Engineer: A phenylalanine sits amid the charged residues of a helix in our target, an ABM domain-containing protein from Alphaproteobacteria. The binder is a nanobody, numbered sequentially along its chain rather than by an antibody scheme.

Target: MVVVVFEFIVNKNRDKDYFLEVEKLQNEIENAKGFISVARFVNKSTPGYYVSISSWEDEESVNRWHKNSKHIIAQNLGKKEIFSSFRIRVANVIRDYSDKKPREE

Starting nanobody: QVQLQESGGGLVQSGGSLRLSCAASRNISSFDALGWYRQAPGNQRELVASINSNGYTKYVDSVKGRFTISRDIAENTVYLQMNSLNPEDTAVYYCKGSAFEDGIQYFYWGKGTQVTVSS

The predicted pose of the binder on its target:
């Protein structure tokens, strides 16, 4: 299992534009081969600072998704100027614990 | 508990119109985005239209100029006006809401309403 941590800053007054773009990305990611789950967060103390944490079956699935989505990210950063910055970390999961059953119900 | 309930689906002839409604159990202005999705048999679910809390809209190219998403905050309802329908618009239509609540994004889905366009 591979986890992707995507941190990004949305430009002032562009959050609502970002929310529209997220709807398209959400539909595409839910249908991506090897996708497991995604959770998105906003920093309550730093408006415009978002984190997405996605889980994937393997690194190949992540690489395929990143190739398919990179032009959307470039548009949001460049032409549309929705993002000001971002950081992506891709990591193997060494251990996975839970007090709940987040993978099934 | 948030509930979304679609209505207004049915059978319509090609070239006809339908208006879908999505009633929400909570204030619709509290969502960061609301939208309509559709799924035809054997296909992936696709975004049709979305609206943000400022009233700005986005459409998939295949429905631009034919479909209009709108909302009525007083009635707590989101609408999809579908004009110039063709058989390719036949699908189950779902209402979806998304919101950040205490810094975490949540999604809320309706159960769907069937739209069938006959030739």
């Amino acid at each position: 299992m591979v986890v992707v941590v995507f941190e990004f800053i949305v430009n002032k007054n562009r959050d609502k534009d970002y929310f529209l773009e997220v709807e398209k990305l959400q539909n595409e990611i839910e249908n991506a081969k090897g996708f497991i789950s995604v959770a998105r967060f906003v920093n309550k103390s730093t408006p415009g600072y978002y984190v997405s944490i996605s889980s994937w079956e393997d690194e190949e699935s992540v690489n395929r998704w990143h190739k398919n989505s990179k032009h959307i990210i470039a548009q949001n950063l460049g032409k549309k100027e929705i993002f000001s910055s971002f950081r992506i970390r891709v990591a193997n999961v060494i251990r996975d614990y839970s007090d709940k059953k987040p993978r099934e119900e | 508990q948030v509930q979304l309930q679609e209505s207004g689906g049915g059978l319509v002839q090609s070239g006809g119109s339908l208006r879908l409604s999505c009633a929400a159990s909570r204030n619709i202005s509290s969502f960061d985005a609301l939208g309509w999705y559709r799924q035809a048999p054997g296909n992936q679910r696709e975004l049709v239209a979305s609206i943000n809390s400022n009233g700005y809209t986005k459409y998939v190219d295949s429905v631009k100029g034919r479909f209009t998403i709108s909302r009525d905050i007083a009635e707590n309802t989101v609408y999809l006006q579908m004009n110039s329908l063709n058989p390719e618009d036949t699908a189950v239509y779902y209402c979806k809401g998304s919101a950040f609540e205490d810094g975490i994004q949540y999604f809320y889905w309706g159960k769907g309403t069937q739209v069938t366009v006959s030739s």

Analyst: Every structure and binding effect here is computed, and none is measured. Each round modifies the best design so far, the parent, and is compared with it.

Engineer: What happens with N to F at position 54, in the binder's CDR2?

Analyst: The starting design has no reliable pose, so N54 has no known partners. The replacement is predicted to impair binding. The variant's placement is uncertain too, leaving no contacts to explain why.

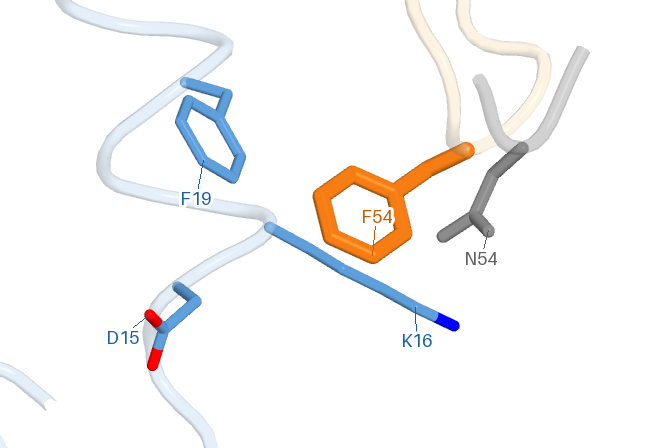
N to F at position 54 near target K16 and F19, with the old binder overlaid on the new pose, the old side chain gray, the new orange and target residues blue. Each close-up shows one of several predicted models, with close polar atoms joined by dashes; the text goes by what most predictions agree on, which may be fewer bonds.

Engineer: And G to S at position 103, in CDR3?

Analyst: G103 likewise has no assignable contacts. The calculation disfavors serine, and the pose stays unresolved. Glycine permits unusual backbone angles, which this loop may need.

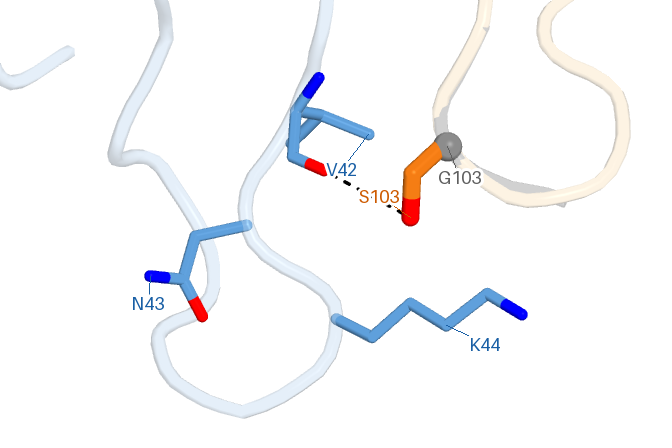
G to S at position 103, with target V42, N43 and K44.

Engineer: Suppose we combine S to Y at position 50, in CDR2, with S to M at position 98, in CDR3?

Analyst: Neither serine can be placed against the target. Together the replacements are predicted to impair binding. Both add bulk, but without a dependable pose neither can be blamed.

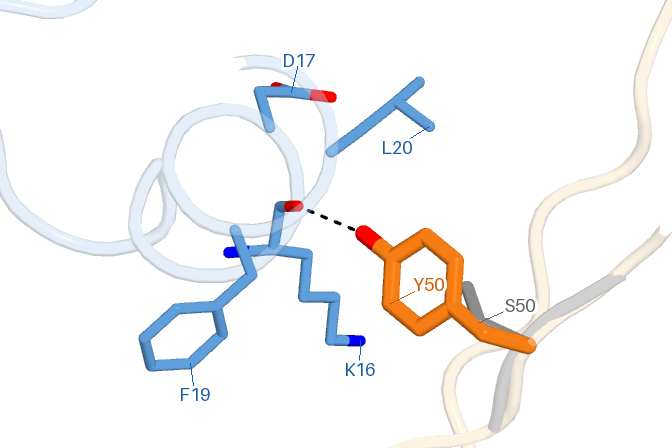
S to Y at position 50 near target F19 and L20, with the old binder overlaid on the new pose.

Engineer: How about N to E at position 54 with D to W at position 102, in CDR3?

Analyst: Again the old contacts are unknown. This pair is disfavored by the calculation. No trustworthy interface emerges to explain it, so the starting design remains the parent.

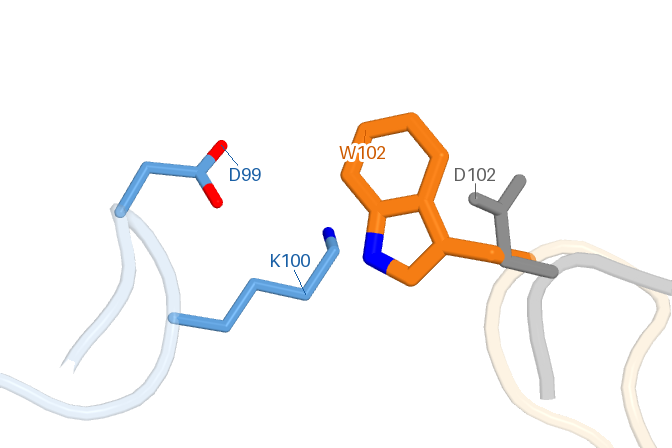
D to W at position 102 near target D99 and K100, with the old binder overlaid on the new pose.

Engineer: What of S to G at position 50 with F to Y at position 100, in CDR3?

Analyst: Neither old residue has defined partners. The pair is predicted to improve binding and becomes the parent. A credible pose appears, with binder Y100 nestled against target F19 on the helix and R40, F41, V42 and Y50 on the strands. G50 just grazes target L20. Glycine may make room for the helix while tyrosine's hydroxyl suits a partly polar patch, but their contributions cannot be separated.

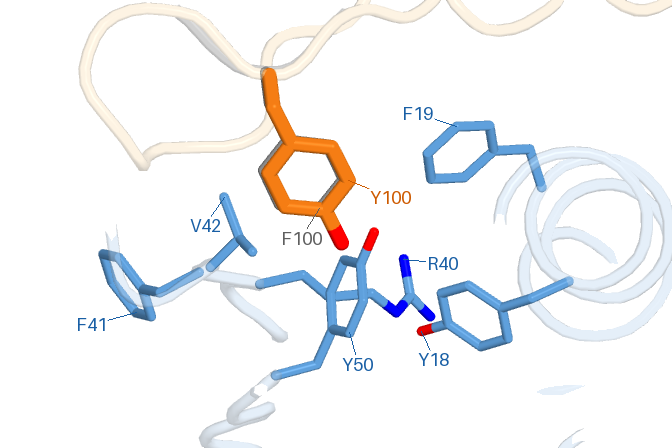
F to Y at position 100, with target F19, R40, F41, V42 and Y50.

Engineer: What does K to D at position 58, in CDR2, do?

Analyst: K58 rests on target L20 and forms a salt bridge with E21. The calculation favors the charge reversal, and it is carried forward. D58 still meets L20 but pairs with target K24, while binder N52 loses its packing on L20. The helix offers both charges here, and the short acid may reach its partner more comfortably than the flexible lysine does.

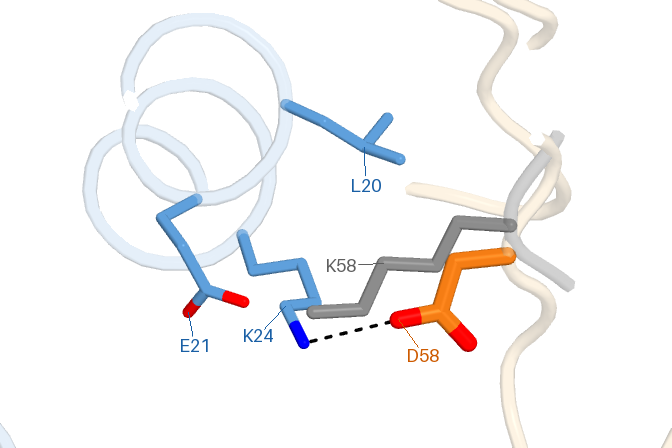
K to D at position 58, with target L20, E21 and K24.

Engineer: Take T to S at position 57, in CDR2, with S to R at position 98.

Analyst: T57 brushes target L20, and S98 hydrogen-bonds to target E23. The combination is predicted to impair binding severely. The model no longer places the nanobody reliably. Arginine could be too long for serine's space, though the other replacement may contribute.

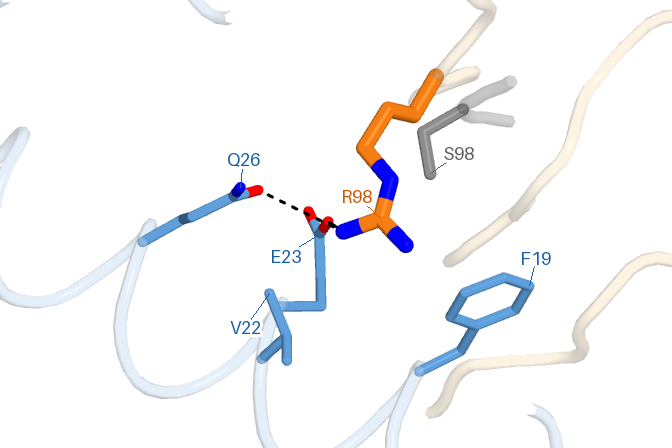
S to R at position 98, with target F19, V22, E23 and Q26.

Engineer: And Y to G at position 100?

Analyst: Y100 lies against target F19, R40, F41, V42 and Y50. Glycine is strongly disfavored by the calculation, and the pose becomes uncertain. Removing the ring probably empties the space between helix and strands, and may also loosen CDR3.

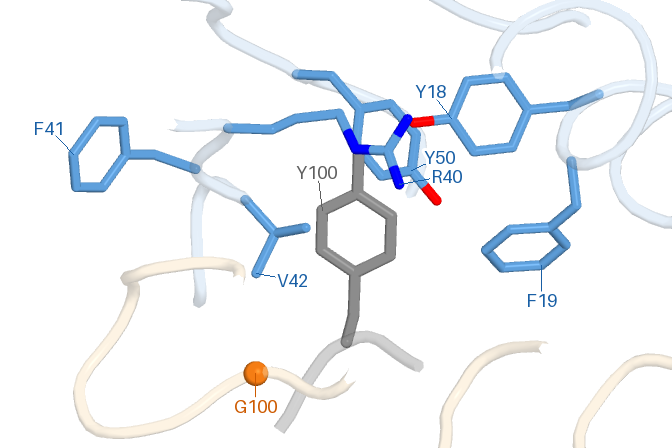
Y to G at position 100, with target F19, R40, F41, V42 and Y50.

Engineer: How does G to R at position 50 fare?

Analyst: G50 makes only glancing contact with target L20. Arginine is predicted to impair binding greatly, leaving no convincing pose. A light contact need not mean spare room: the helix probably passes too close for a long, charged side chain.

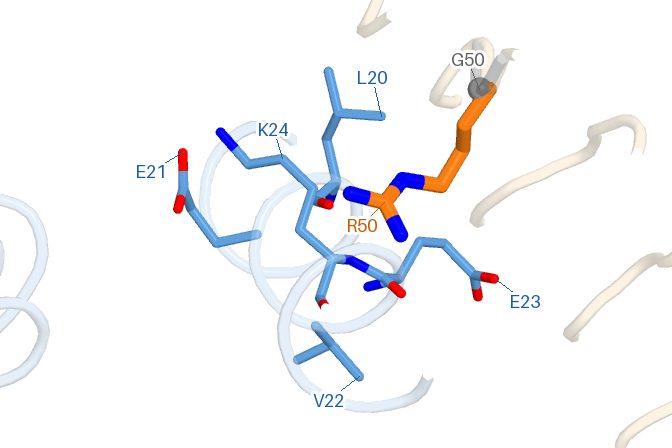
G to R at position 50 near target L20, E23 and K24, with the variant overlaid on the parent's pose.

Engineer: Consider N to L at position 54 with Y to L at position 100.

Analyst: N54 lies against target K16 and hydrogen-bonds to it, while Y100 occupies the patch beside F19. The calculation heavily disfavors the pair, and no dependable pose survives. Leucine offers neither asparagine's polar group nor tyrosine's flat ring, so either loss could matter.

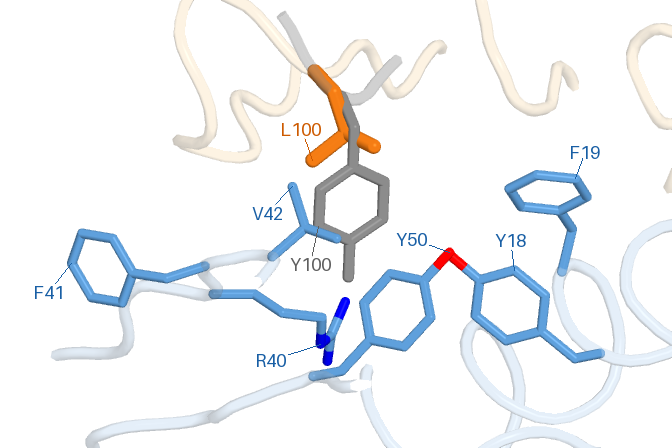
Y to L at position 100, with target F19, R40, F41, V42 and Y50.

Engineer: What about N to D at position 52, in CDR2?

Analyst: N52 packs against target K16 and hydrogen-bonds to its backbone. Aspartate is predicted to impair binding. D52 scarcely reaches K16, and although binder Y56 gains contact with that lysine, binder A33 loses contact with target E23. Asparagine can donate a hydrogen bond to a backbone carbonyl and aspartate cannot, which may outweigh any attraction to the lysine's charge.

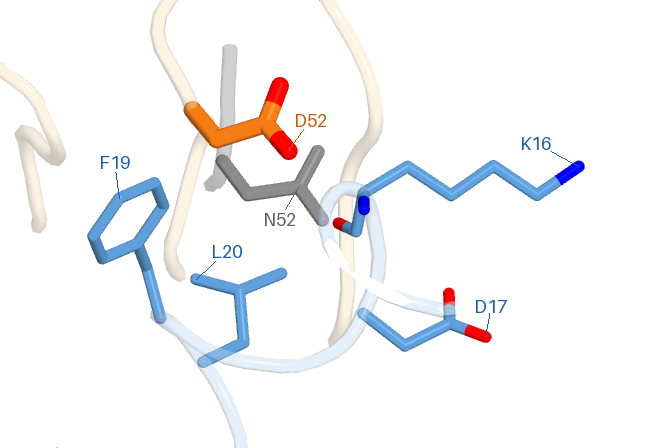
N to D at position 52, with target K16, D17, F19 and L20.

Engineer: And I to V at position 104, in CDR3?

Analyst: I104 leans on target F41. Predicted binding is essentially unchanged, so the parent keeps isoleucine. Valine touches the same ring, suggesting that the extra carbon adds little.

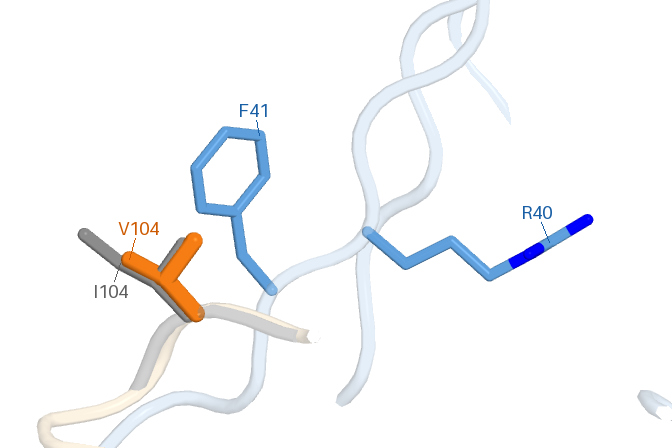
I to V at position 104, with target R40 and F41.

Engineer: What follows from K to Y at position 96, in CDR3, with Y to F at position 100?

Analyst: K96 forms a salt bridge with target E23, and Y100 sits between helix and strands. Together the replacements are predicted to impair binding sharply. F100 retains tyrosine's neighbors, but Y96 merely packs against E23, and binder A33 and S98 both lose their contacts with it. That points toward disruption around the glutamate, although a cost from the missing hydroxyl at position 100 cannot be excluded.

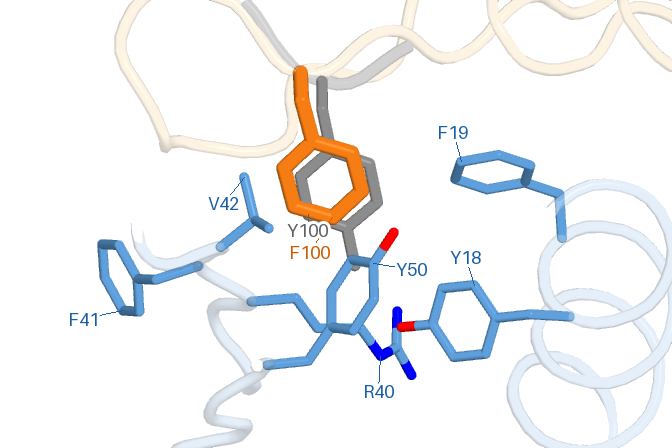
Y to F at position 100, with target F19, R40, F41, V42 and Y50.

Engineer: What does S to K at position 98 do by itself?

Analyst: S98 hydrogen-bonds to target E23. Lysine is strongly disfavored by the calculation, and the docking becomes unreliable. Its charge complements the glutamate, so size is the likelier problem, consistent with the rounds containing methionine and arginine here.

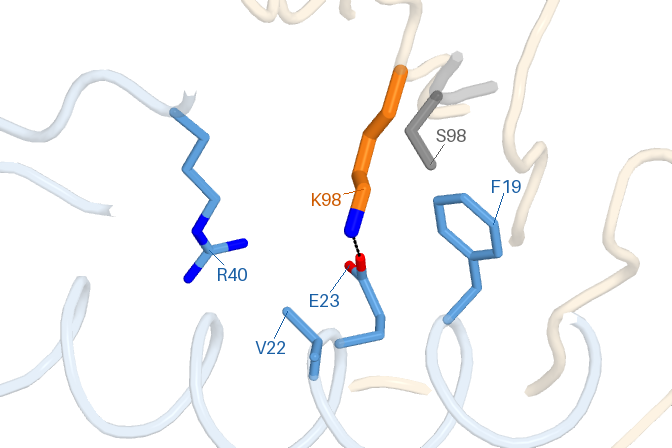
S to K at position 98, with target F19, V22, E23 and R40.

Engineer: And S to E at position 98 with G to Y at position 103?

Analyst: S98 has its bond to target E23, and G103 makes a backbone-to-backbone hydrogen bond with target V42. This pairing is predicted to impair binding by a wide margin, with no settled pose. Glutamate would bring extra length and a like charge toward E23, while tyrosine could distort the loop. Either might be responsible.

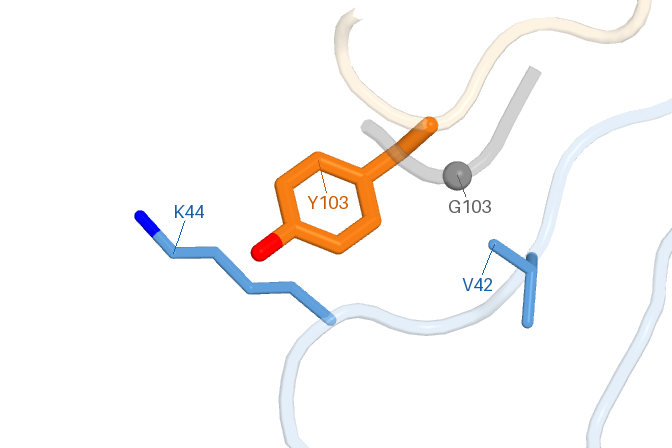
G to Y at position 103, with target V42 and K44.

Engineer: What happens with A to V at position 33, in CDR1?

Analyst: A33 touches target E23. Valine is favored by the calculation and joins the parent. It reaches target F19 and L20 as well as E23, and binder K96 now also packs against E23. The added methyl groups probably fill a gap over the helix's hydrophobic face.

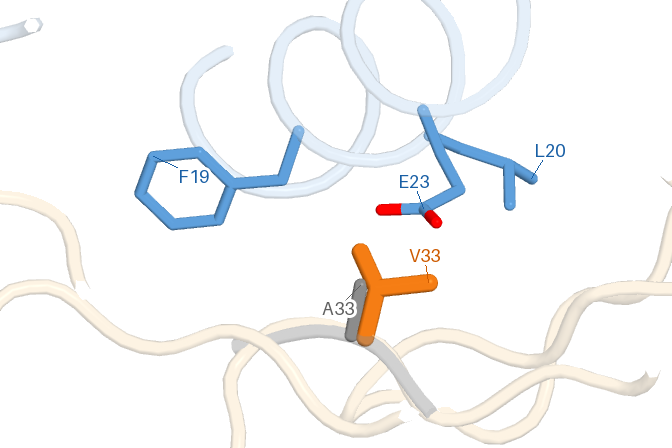
A to V at position 33, with target F19, L20 and E23.

Engineer: How about K to H at position 96?

Analyst: K96 both packs against target E23 and forms a salt bridge with it. Histidine is predicted to impair binding. It makes only a hydrogen bond to E23. Being shorter and mostly neutral, it is probably a poorer partner for the acid.

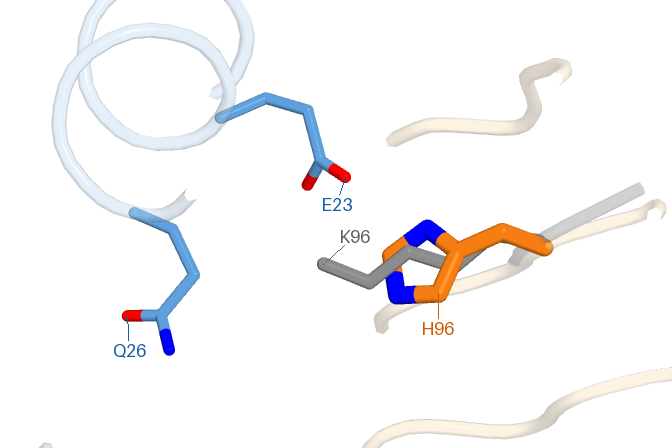
K to H at position 96, with target E23 and Q26.

Engineer: And Y to H at position 100?

Analyst: Y100 still spans target F19, R40, F41, V42 and Y50. The calculation disfavors histidine by a large margin. H100 keeps only F19 and V42, and binder S53 loses its hydrogen bond to target K16. The smaller, more polar ring apparently cannot cover the patch.

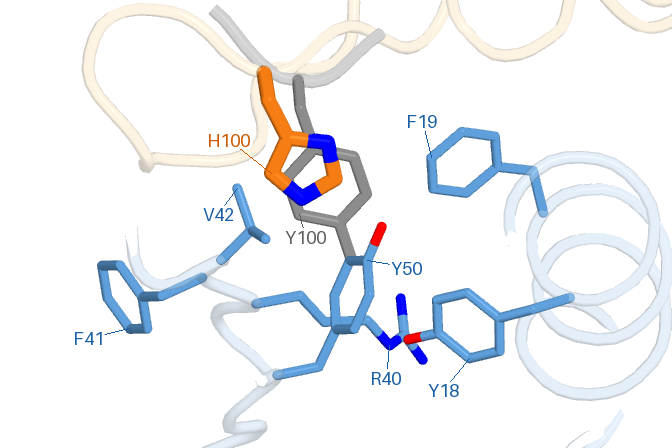
Y to H at position 100, with target F19, R40, F41, V42 and Y50.

Engineer: Which design comes out best overall?

Analyst: The one carrying A to V at position 33, S to G at position 50, K to D at position 58 and F to Y at position 100. It is predicted to bind far better than the start, with a confidently modelled interface.

Final nanobody: QVQLQESGGGLVQSGGSLRLSCAASRNISSFDVLGWYRQAPGNQRELVAGINSNGYTDYVDSVKGRFTISRDIAENTVYLQMNSLNPEDTAVYYCKGSAYEDGIQYFYWGKGTQVTVSS

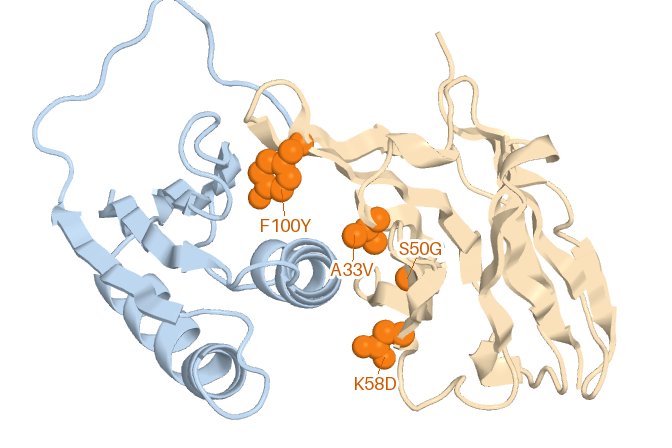
The final complex, with the target pale blue, the binder pale orange and side chains that differ from the start as orange spheres.

Engineer: So what does this target want from a binder?

Analyst: The predictions favor a large aromatic at binder position 100, bridging target F19 and the strands, with tyrosine the best supported. They favor valine at 33 over F19 and L20, and glycine at 50 beside the helix. Target E23 is best served by lysine at 96 and a small serine at 98, with a further hydrogen bond from framework Y37. Aspartate at 58 pairs with target K24 despite the nearby E21, and asparagine at 52 holds the backbone of K16.

Along the target's strand, binder G103 and Q105 make backbone bonds to V42 and R40, while either isoleucine or valine at 104 covers F41. Binder D102 pairs with target K44, and framework Q44, R45 and L47 meet the helix around N27 and N31, though no round isolates those contacts.

The calculations argue against long side chains at 50 or 98, small ones at 100, an acid at 52 and losing the positive charge at 96. A complementary charge appears to help only where the side chain also fits.